# Reading a minibinder's interface with ribosomal protein bS6

The surface this binder covers is a stretch of beta strands and neighbouring loops, with a mix of hydrophobic and charged side chains. It belongs to bS6, a protein of the small ribosomal subunit, here from Bacillota. All structures and binding outcomes below come from computation, not measurement.

Target sequence: MGAKKASRRPKLGGANMKKYEIMYILNATLEETARKEEVSKLQSILEKNGAKVTDTKEWGVKDLAYPIKKQSKGYYVVLKVSAEAASLKEFDRLAKLDTNVIRHLITVDQD

Starting minibinder, 72 residues: ESPGERRRKLKAFKAKLIPGFDRALQRLFPDSPAKRRMWRRRFLVYLAKASSTDGAAEVFEIYDIKAEHDAQ

Structure prediction before any mutation:
């Protein structure tokens, strides 16, 4: 039926894929092993939901410009991600629930 | 808290963040009005989208650190 073809339009040529930049900030008190596990977990959430992580940069421990929950430092990670917007929903949900993630923001990649 | 009161409080909180970000940009790029304008525009786009004071603070934090990285 024609409505079924309309529901398939988003699949053609990856027309819904966009480039995103995700910055998330981890609790700076995490030990190196726990931090590596957290980075791997968050990347896996994206990949399991159809997102492709094209670059990962760990900017390391930096002072927070706006103190959060009595913390003045955070561990900053920046991801470049190619994805449909829907593929980012689970990452957004789980990052909000993750007590090791102080903050995160998903932005459209503008350079 | 009514929806109207929440909206007014959010607007007021965002309004306080803007001069703070402008001060950070002046410190980071004292000799580049172009860089200050670019980072300010990017910040304001996402600040406008924030739907809570926590979200607005996140936008401030993230854009402050992005601009700091660019200044290095």
């Amino acid at each position: 039926m024609g409505a079924k073809k309309a529901s398939r339009r988003p699949k053609l040529g990856g027309a819904n894929m966009k480039k995103y930049e995700i910055m998330y900030i981890l609790n700076a008190t995490l030990e190196e092993t726990a931090r590596k596990e957290e980075v791997s977990k968050l990347q896996s959430i994206l990949e399991k939901n159809g997102a492709k992580v094209t670059d990962t940069k760990e900017w390391g421990v930096k002072d927070l410009a706006y103190p959060i929950k009595k913390q003045s430092k955070g561990y900053y990670v920046v991801l470049k991600v190619s994805a449909e917007a829907a593929s980012l929903k689970e990452f957004d949900r789980l990052a909000k629930l993750d007590t090791n993630v102080i903050r995160h923001l998903i932005t459209v990649d503008q350079d | 808290e009514s929806p109207g009161e929440r909206r007014r409080k959010l607007k007021a909180f965002k309004a306080k963040l803007i001069p703070g970000f402008d001060r950070a940009l002046q410190r980071l790029f004292p000799d580049s009005p172009a860089k200050r304008r670019m980072w300010r525009r990017r910040f304001l786009v996402y600040l406008a989208k924030a739907s809570s004071t926590d979200g607005a603070a996140e936008v401030f934090e993230i854009y402050d650190i992005k601009a700091e990285h660019d200044a290095q």

Each round mutates the parent, meaning the best binder so far, and is judged against it. Residues belong to the binder unless marked as the target's.

## Round 1

What does valine in place of Asp64, in helix 3, do?

Prediction: The variant is a far better predicted binder and becomes the parent. Both side chains rest against target Ala65. Valine probably suits that nonpolar neighbour better than aspartate, whose charge is costly to shield from water.

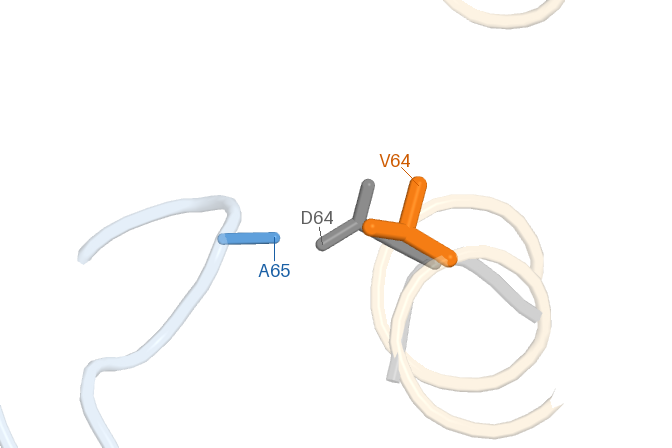
Valine (orange) in place of Asp64 (gray), with target Ala65 (blue). The close-ups each come from a single predicted structure, whose polar contacts are dashed; only those that persist from model to model count as bonds in the text.

## Round 2

How does tryptophan in place of Glu58, in helix 3, fare?

Prediction: Predicted binding is reduced, so the parent stays. Tryptophan keeps the contact with target Arg103 and adds target Ile25 and Ile68. However, Val59 leaves target Leu105, and Glu61 loses its hydrogen bond to target Tyr76, suggesting that the bulky ring unsettles its neighbours.

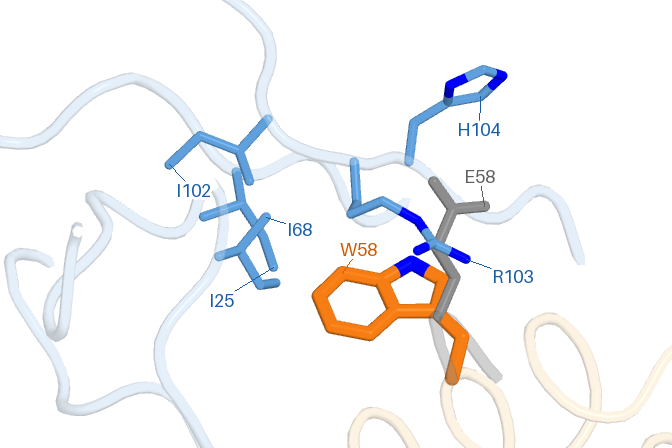
Tryptophan in place of Glu58, with target Ile25, Ile68 and Arg103.

## Round 3

What follows from alanine in place of Ile65, in helix 3?

Prediction: Predicted binding is improved, and the mutation is kept. Alanine retains isoleucine's contacts with target Met23 and Tyr76 but gives up target Trp59. Meanwhile Phe13, Leu17 and Phe60 reach target Tyr66, so the smaller residue may let the binder settle against that loop.

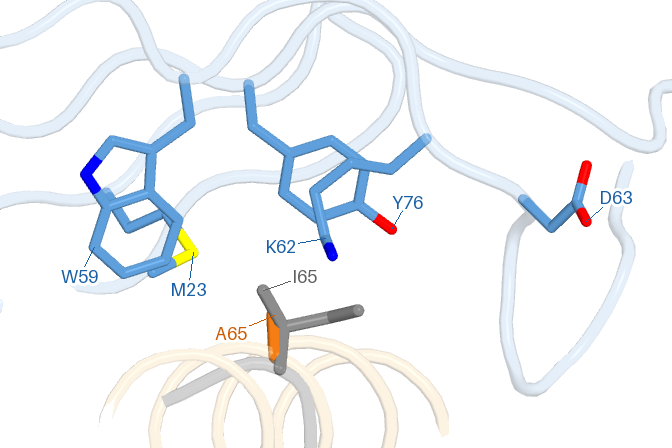
Alanine in place of Ile65, with target Met23, Trp59 and Tyr76.

## Round 4

What about phenylalanine in place of Tyr46 (helix 2) with glutamine in place of Tyr63 (helix 3)?

Prediction: This is a far poorer predicted binder and is set aside. In the parent, Tyr46 hydrogen-bonds to the backbone of target Val108, and Tyr63 covers target Leu105 and Thr107. The variant cannot be placed reliably, and the missing hydroxyl, the missing ring or both could be responsible.

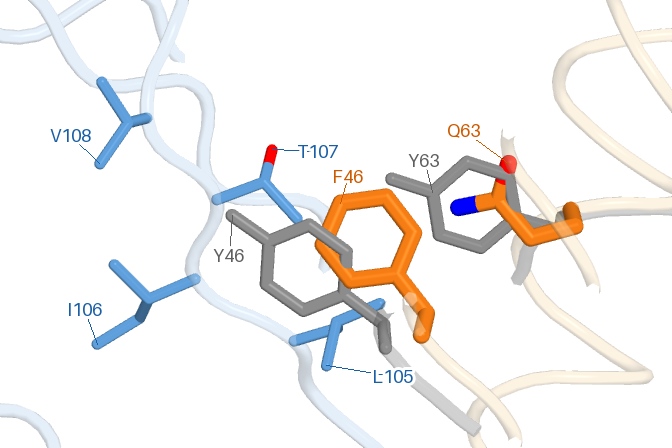
Phenylalanine in place of Tyr46 and glutamine in place of Tyr63, with target Leu105, Thr107 and Val108.

## Round 5

How does histidine in place of Lys66, in helix 3, compare?

Prediction: It gives a poorer predicted binder, so lysine stays. The salt bridge to target Glu21 becomes a hydrogen bond, with packing against that residue and target Met23. Mostly uncharged, histidine probably cannot replace lysine's attraction to the carboxylate.

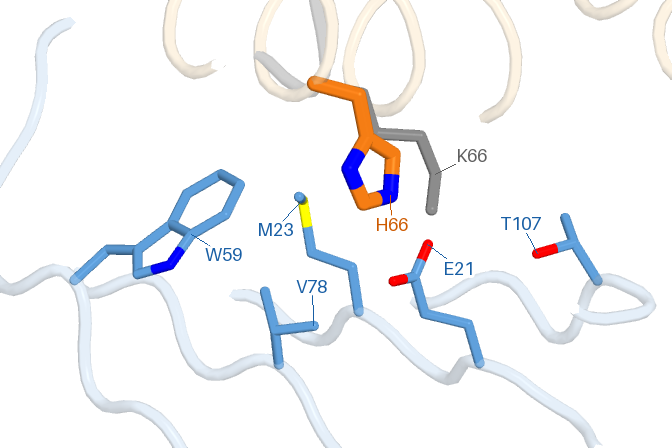
Histidine in place of Lys66, with target Glu21 and Met23.

## Round 6

What happens with lysine in place of Arg42 and phenylalanine in place of Tyr46, both in helix 2?

Prediction: Predicted binding is greatly reduced, and neither is kept. Lysine loses arginine's contact with target Gln110. Phenylalanine still touches target Thr107 but cannot hydrogen-bond to target Val108. As in round 4, the hydroxyl is a suspect, though its effect is not isolated.

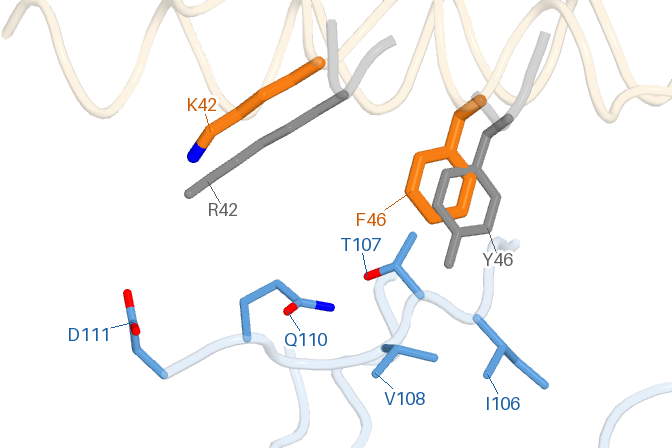
Lysine in place of Arg42 and phenylalanine in place of Tyr46, with target Thr107, Val108 and Gln110.

## Round 7

What if helix 3 carries glutamate in place of Ala57 and glycine in place of Lys66?

Prediction: A much poorer predicted binder results, and the parent stands. No trustworthy bound arrangement emerges. Glutamate puts charge where alanine meets target Tyr66, while glycine removes the salt bridge to target Glu21 and may loosen the helix. Either could contribute.

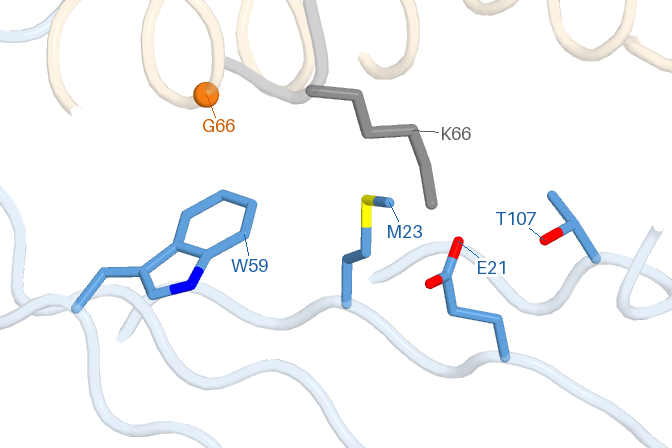
Glycine in place of Lys66, with target Glu21, Met23 and Trp59.

## Round 8

How do methionine in place of Ala57 and glutamate in place of Val59, both in helix 3, fare?

Prediction: Predicted binding is sharply reduced, so both are dropped. In the parent, Ala57 meets target Tyr66 and Val59 meets target Leu105. Added bulk or charge beside leucine might interfere, but the modelled complex is too uncertain to tell.

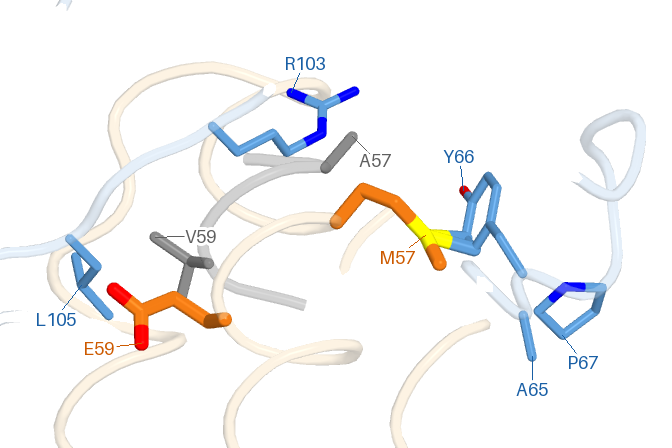
Methionine in place of Ala57 and glutamate in place of Val59, with target Tyr66 and Leu105.

## Round 9

What is the effect of tyrosine in place of Glu61, in helix 3?

Prediction: The design is a far poorer predicted binder, and glutamate stays. Glu61 hydrogen-bonds to target Tyr76 and the backbone of target Ala65 and Tyr66, and forms a salt bridge with target Arg103. Tyrosine merely lies against target Tyr66 and Arg103, apparently unable to reproduce the carboxylate's polar network.

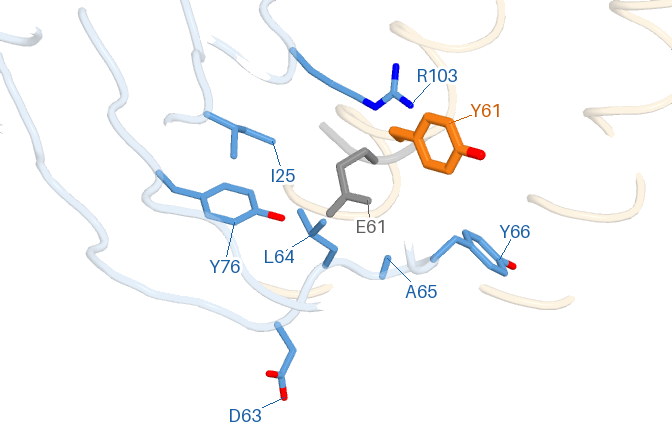
Tyrosine in place of Glu61, with target Ala65, Tyr66, Tyr76 and Arg103.

## Round 10

What comes of aspartate in place of Ser52 (a loop) with threonine in place of Glu58 (helix 3)?

Prediction: Together they make a better predicted binder, the new parent. Position 52 has no lasting target contact before or after. Threonine stays against target Arg103 and adds a hydrogen bond to it, while Glu61 loses its salt bridge there. The new bond may help, but neither mutation can be credited alone.

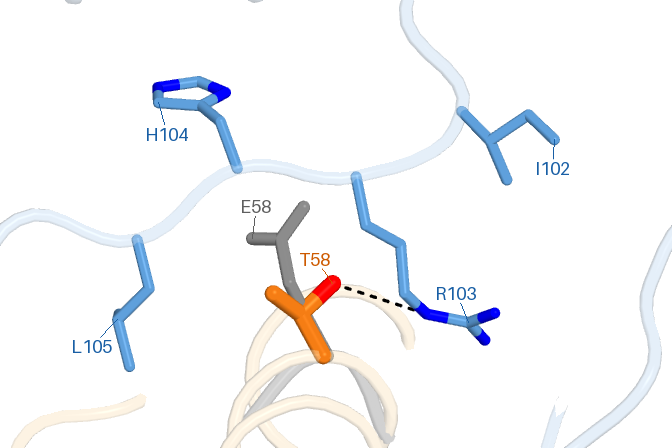
Threonine in place of Glu58, with target Arg103 and its neighbours.

## Round 11

What does alanine in place of Val59, in helix 3, do?

Prediction: Predicted binding is essentially unchanged, and valine is retained. Alanine only grazes target Leu105, which valine sits against, but Tyr46 now reaches that leucine and may compensate.

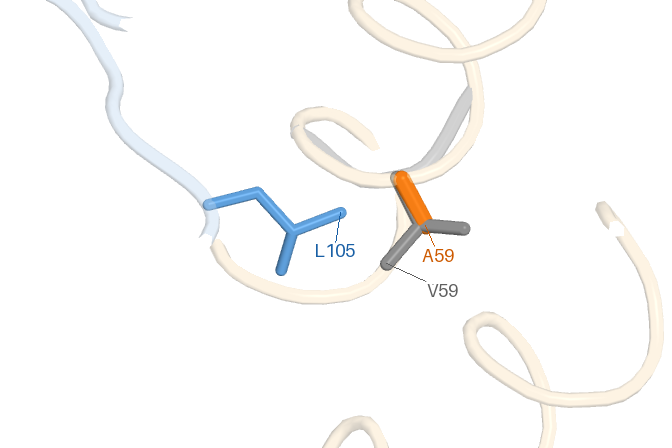
Alanine in place of Val59, with target Leu105.

## Round 12

How does glutamate in place of Pro3, in helix 1, compare?

Prediction: Predicted binding stays about level, and the parent is kept. Neither residue makes a persistent contact with the target, which probably explains the indifference.

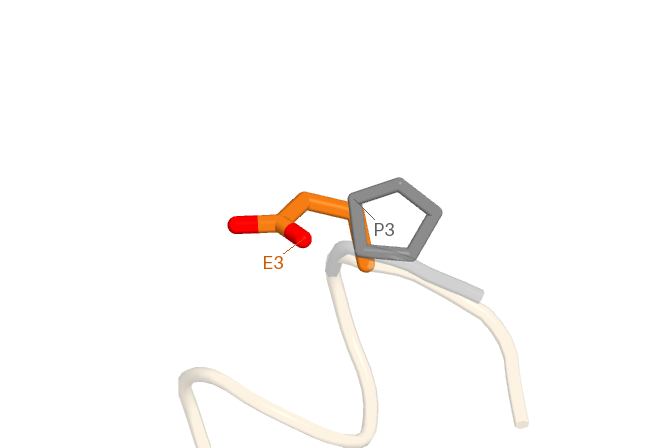
Glutamate in place of Pro3, with no target residue near enough to draw.

## Round 13

What if helix 3 has glutamate in place of Val59 and tryptophan in place of Tyr63?

Prediction: The pair yields a far poorer predicted binder and is dropped. Both positions still touch target Leu105, and position 63 keeps target Thr107, but Val64 loses target Ala65. These contacts explain little; charge beside leucine or an oversized ring could be the cause.

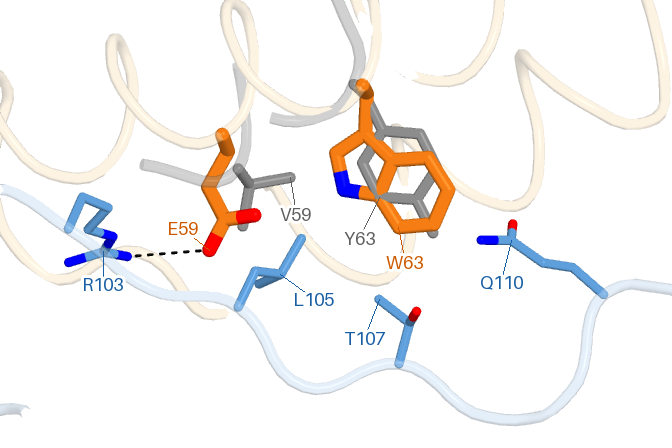
Glutamate in place of Val59 and tryptophan in place of Tyr63, with target Leu105 and Thr107.

## Round 14

What follows from tyrosine in place of Thr58, in helix 3?

Prediction: Predicted binding is greatly reduced, so threonine stays. Tyrosine touches target Ile25 and Arg103 but lacks threonine's hydrogen bond. Despite new contacts elsewhere, Glu61, Val64 and Ala65 lose their packing against target Arg103, Ala65 and Tyr76, respectively. As in round 2, a large ring here seems to disturb the helix's fit.

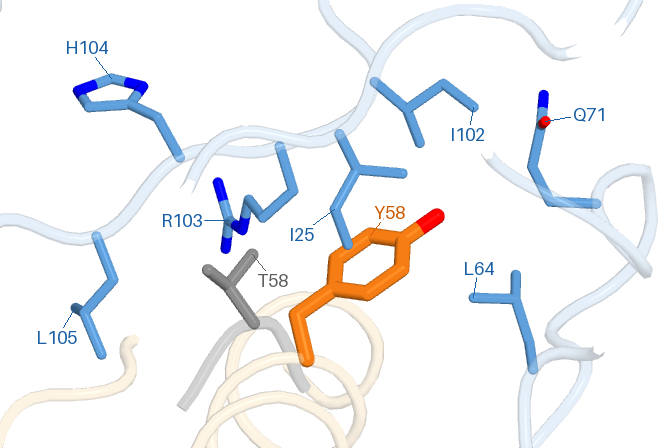
Tyrosine in place of Thr58, with target Ile25 and Arg103.

## Round 15

What about asparagine in place of His69, in helix 3?

Prediction: The variant is a comparable predicted binder, and histidine remains. Both residues lean on target Trp59, so this contact does not appear to need histidine's ring.

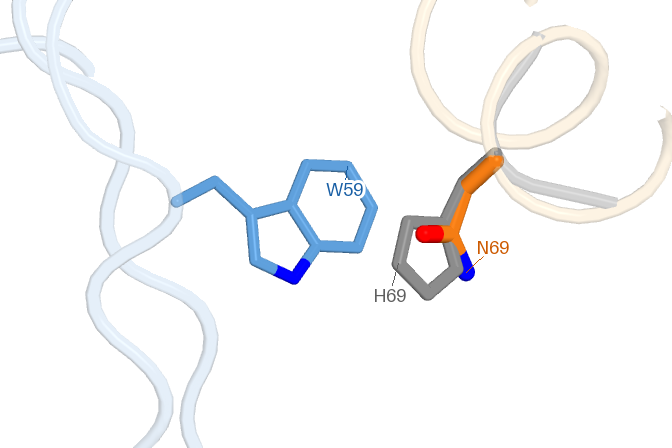
Asparagine in place of His69, with target Trp59.

## Round 16

How does phenylalanine in place of Tyr63, in helix 3, fare?

Prediction: Predicted binding is about the same, leaving the parent in place. Either ring covers target Leu105 and Thr107, and Lys66 gains a hydrogen bond to that threonine. The hydroxyl at position 63 looks dispensable.

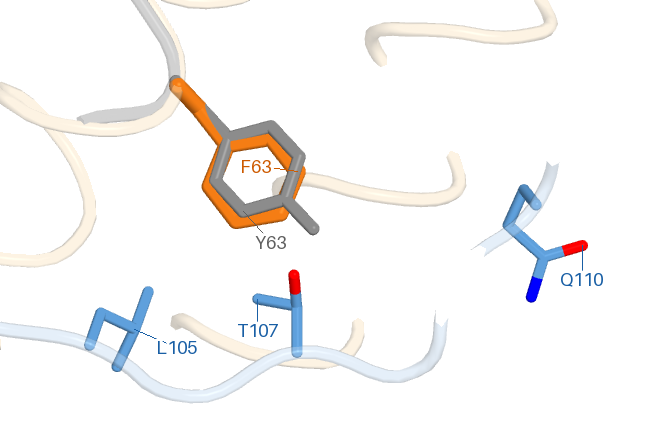
Phenylalanine in place of Tyr63, with target Leu105 and Thr107.

## What this target wants

The best design is that of round 10, a far better predicted binder than the start. It carries aspartate in place of Ser52, threonine in place of Glu58, valine in place of Asp64 and alanine in place of Ile65.

Final sequence: ESPGERRRKLKAFKAKLIPGFDRALQRLFPDSPAKRRMWRRRFLVYLAKASDTDGAATVFEIYVAKAEHDAQ

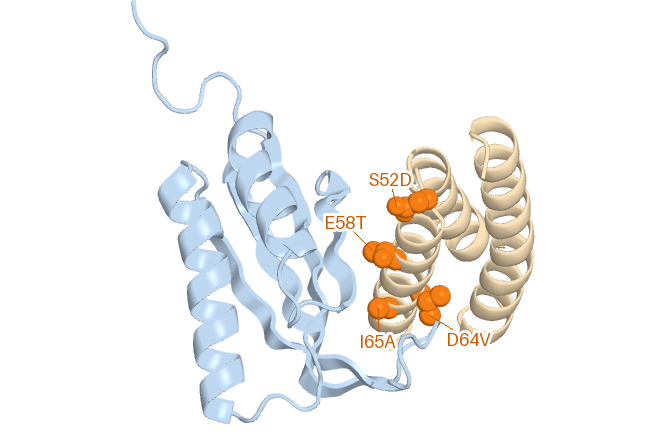
The final complex, with the target pale blue, the binder pale orange and side chains that differ from the start as orange spheres.

The predictions favor an interface carried by helix 3, with Glu61 hydrogen-bonding to the target's loop backbone and Lys66 pairing with target Glu21. Between them, they prefer nonpolar valine at 64 and small alanine at 65. Threonine at 58 suits target Arg103, though it is tested only alongside Asp52. Ile62 contacts target Met23 and Leu105 but is never varied. From the other helices, Phe13 and Leu17 meet target Tyr66, and Tyr46 bonds to the backbone of target Val108.

There is latitude for valine or alanine at 59, tyrosine or phenylalanine at 63, and histidine or asparagine at 69. The predictions disfavor large aromatics at 58, tyrosine at 61 and loss of lysine at 66. More tentatively, because these appear only in paired mutations, they argue against lysine at 42, phenylalanine at 46, larger residues at 57, glutamate at 59, and glutamine or tryptophan at 63.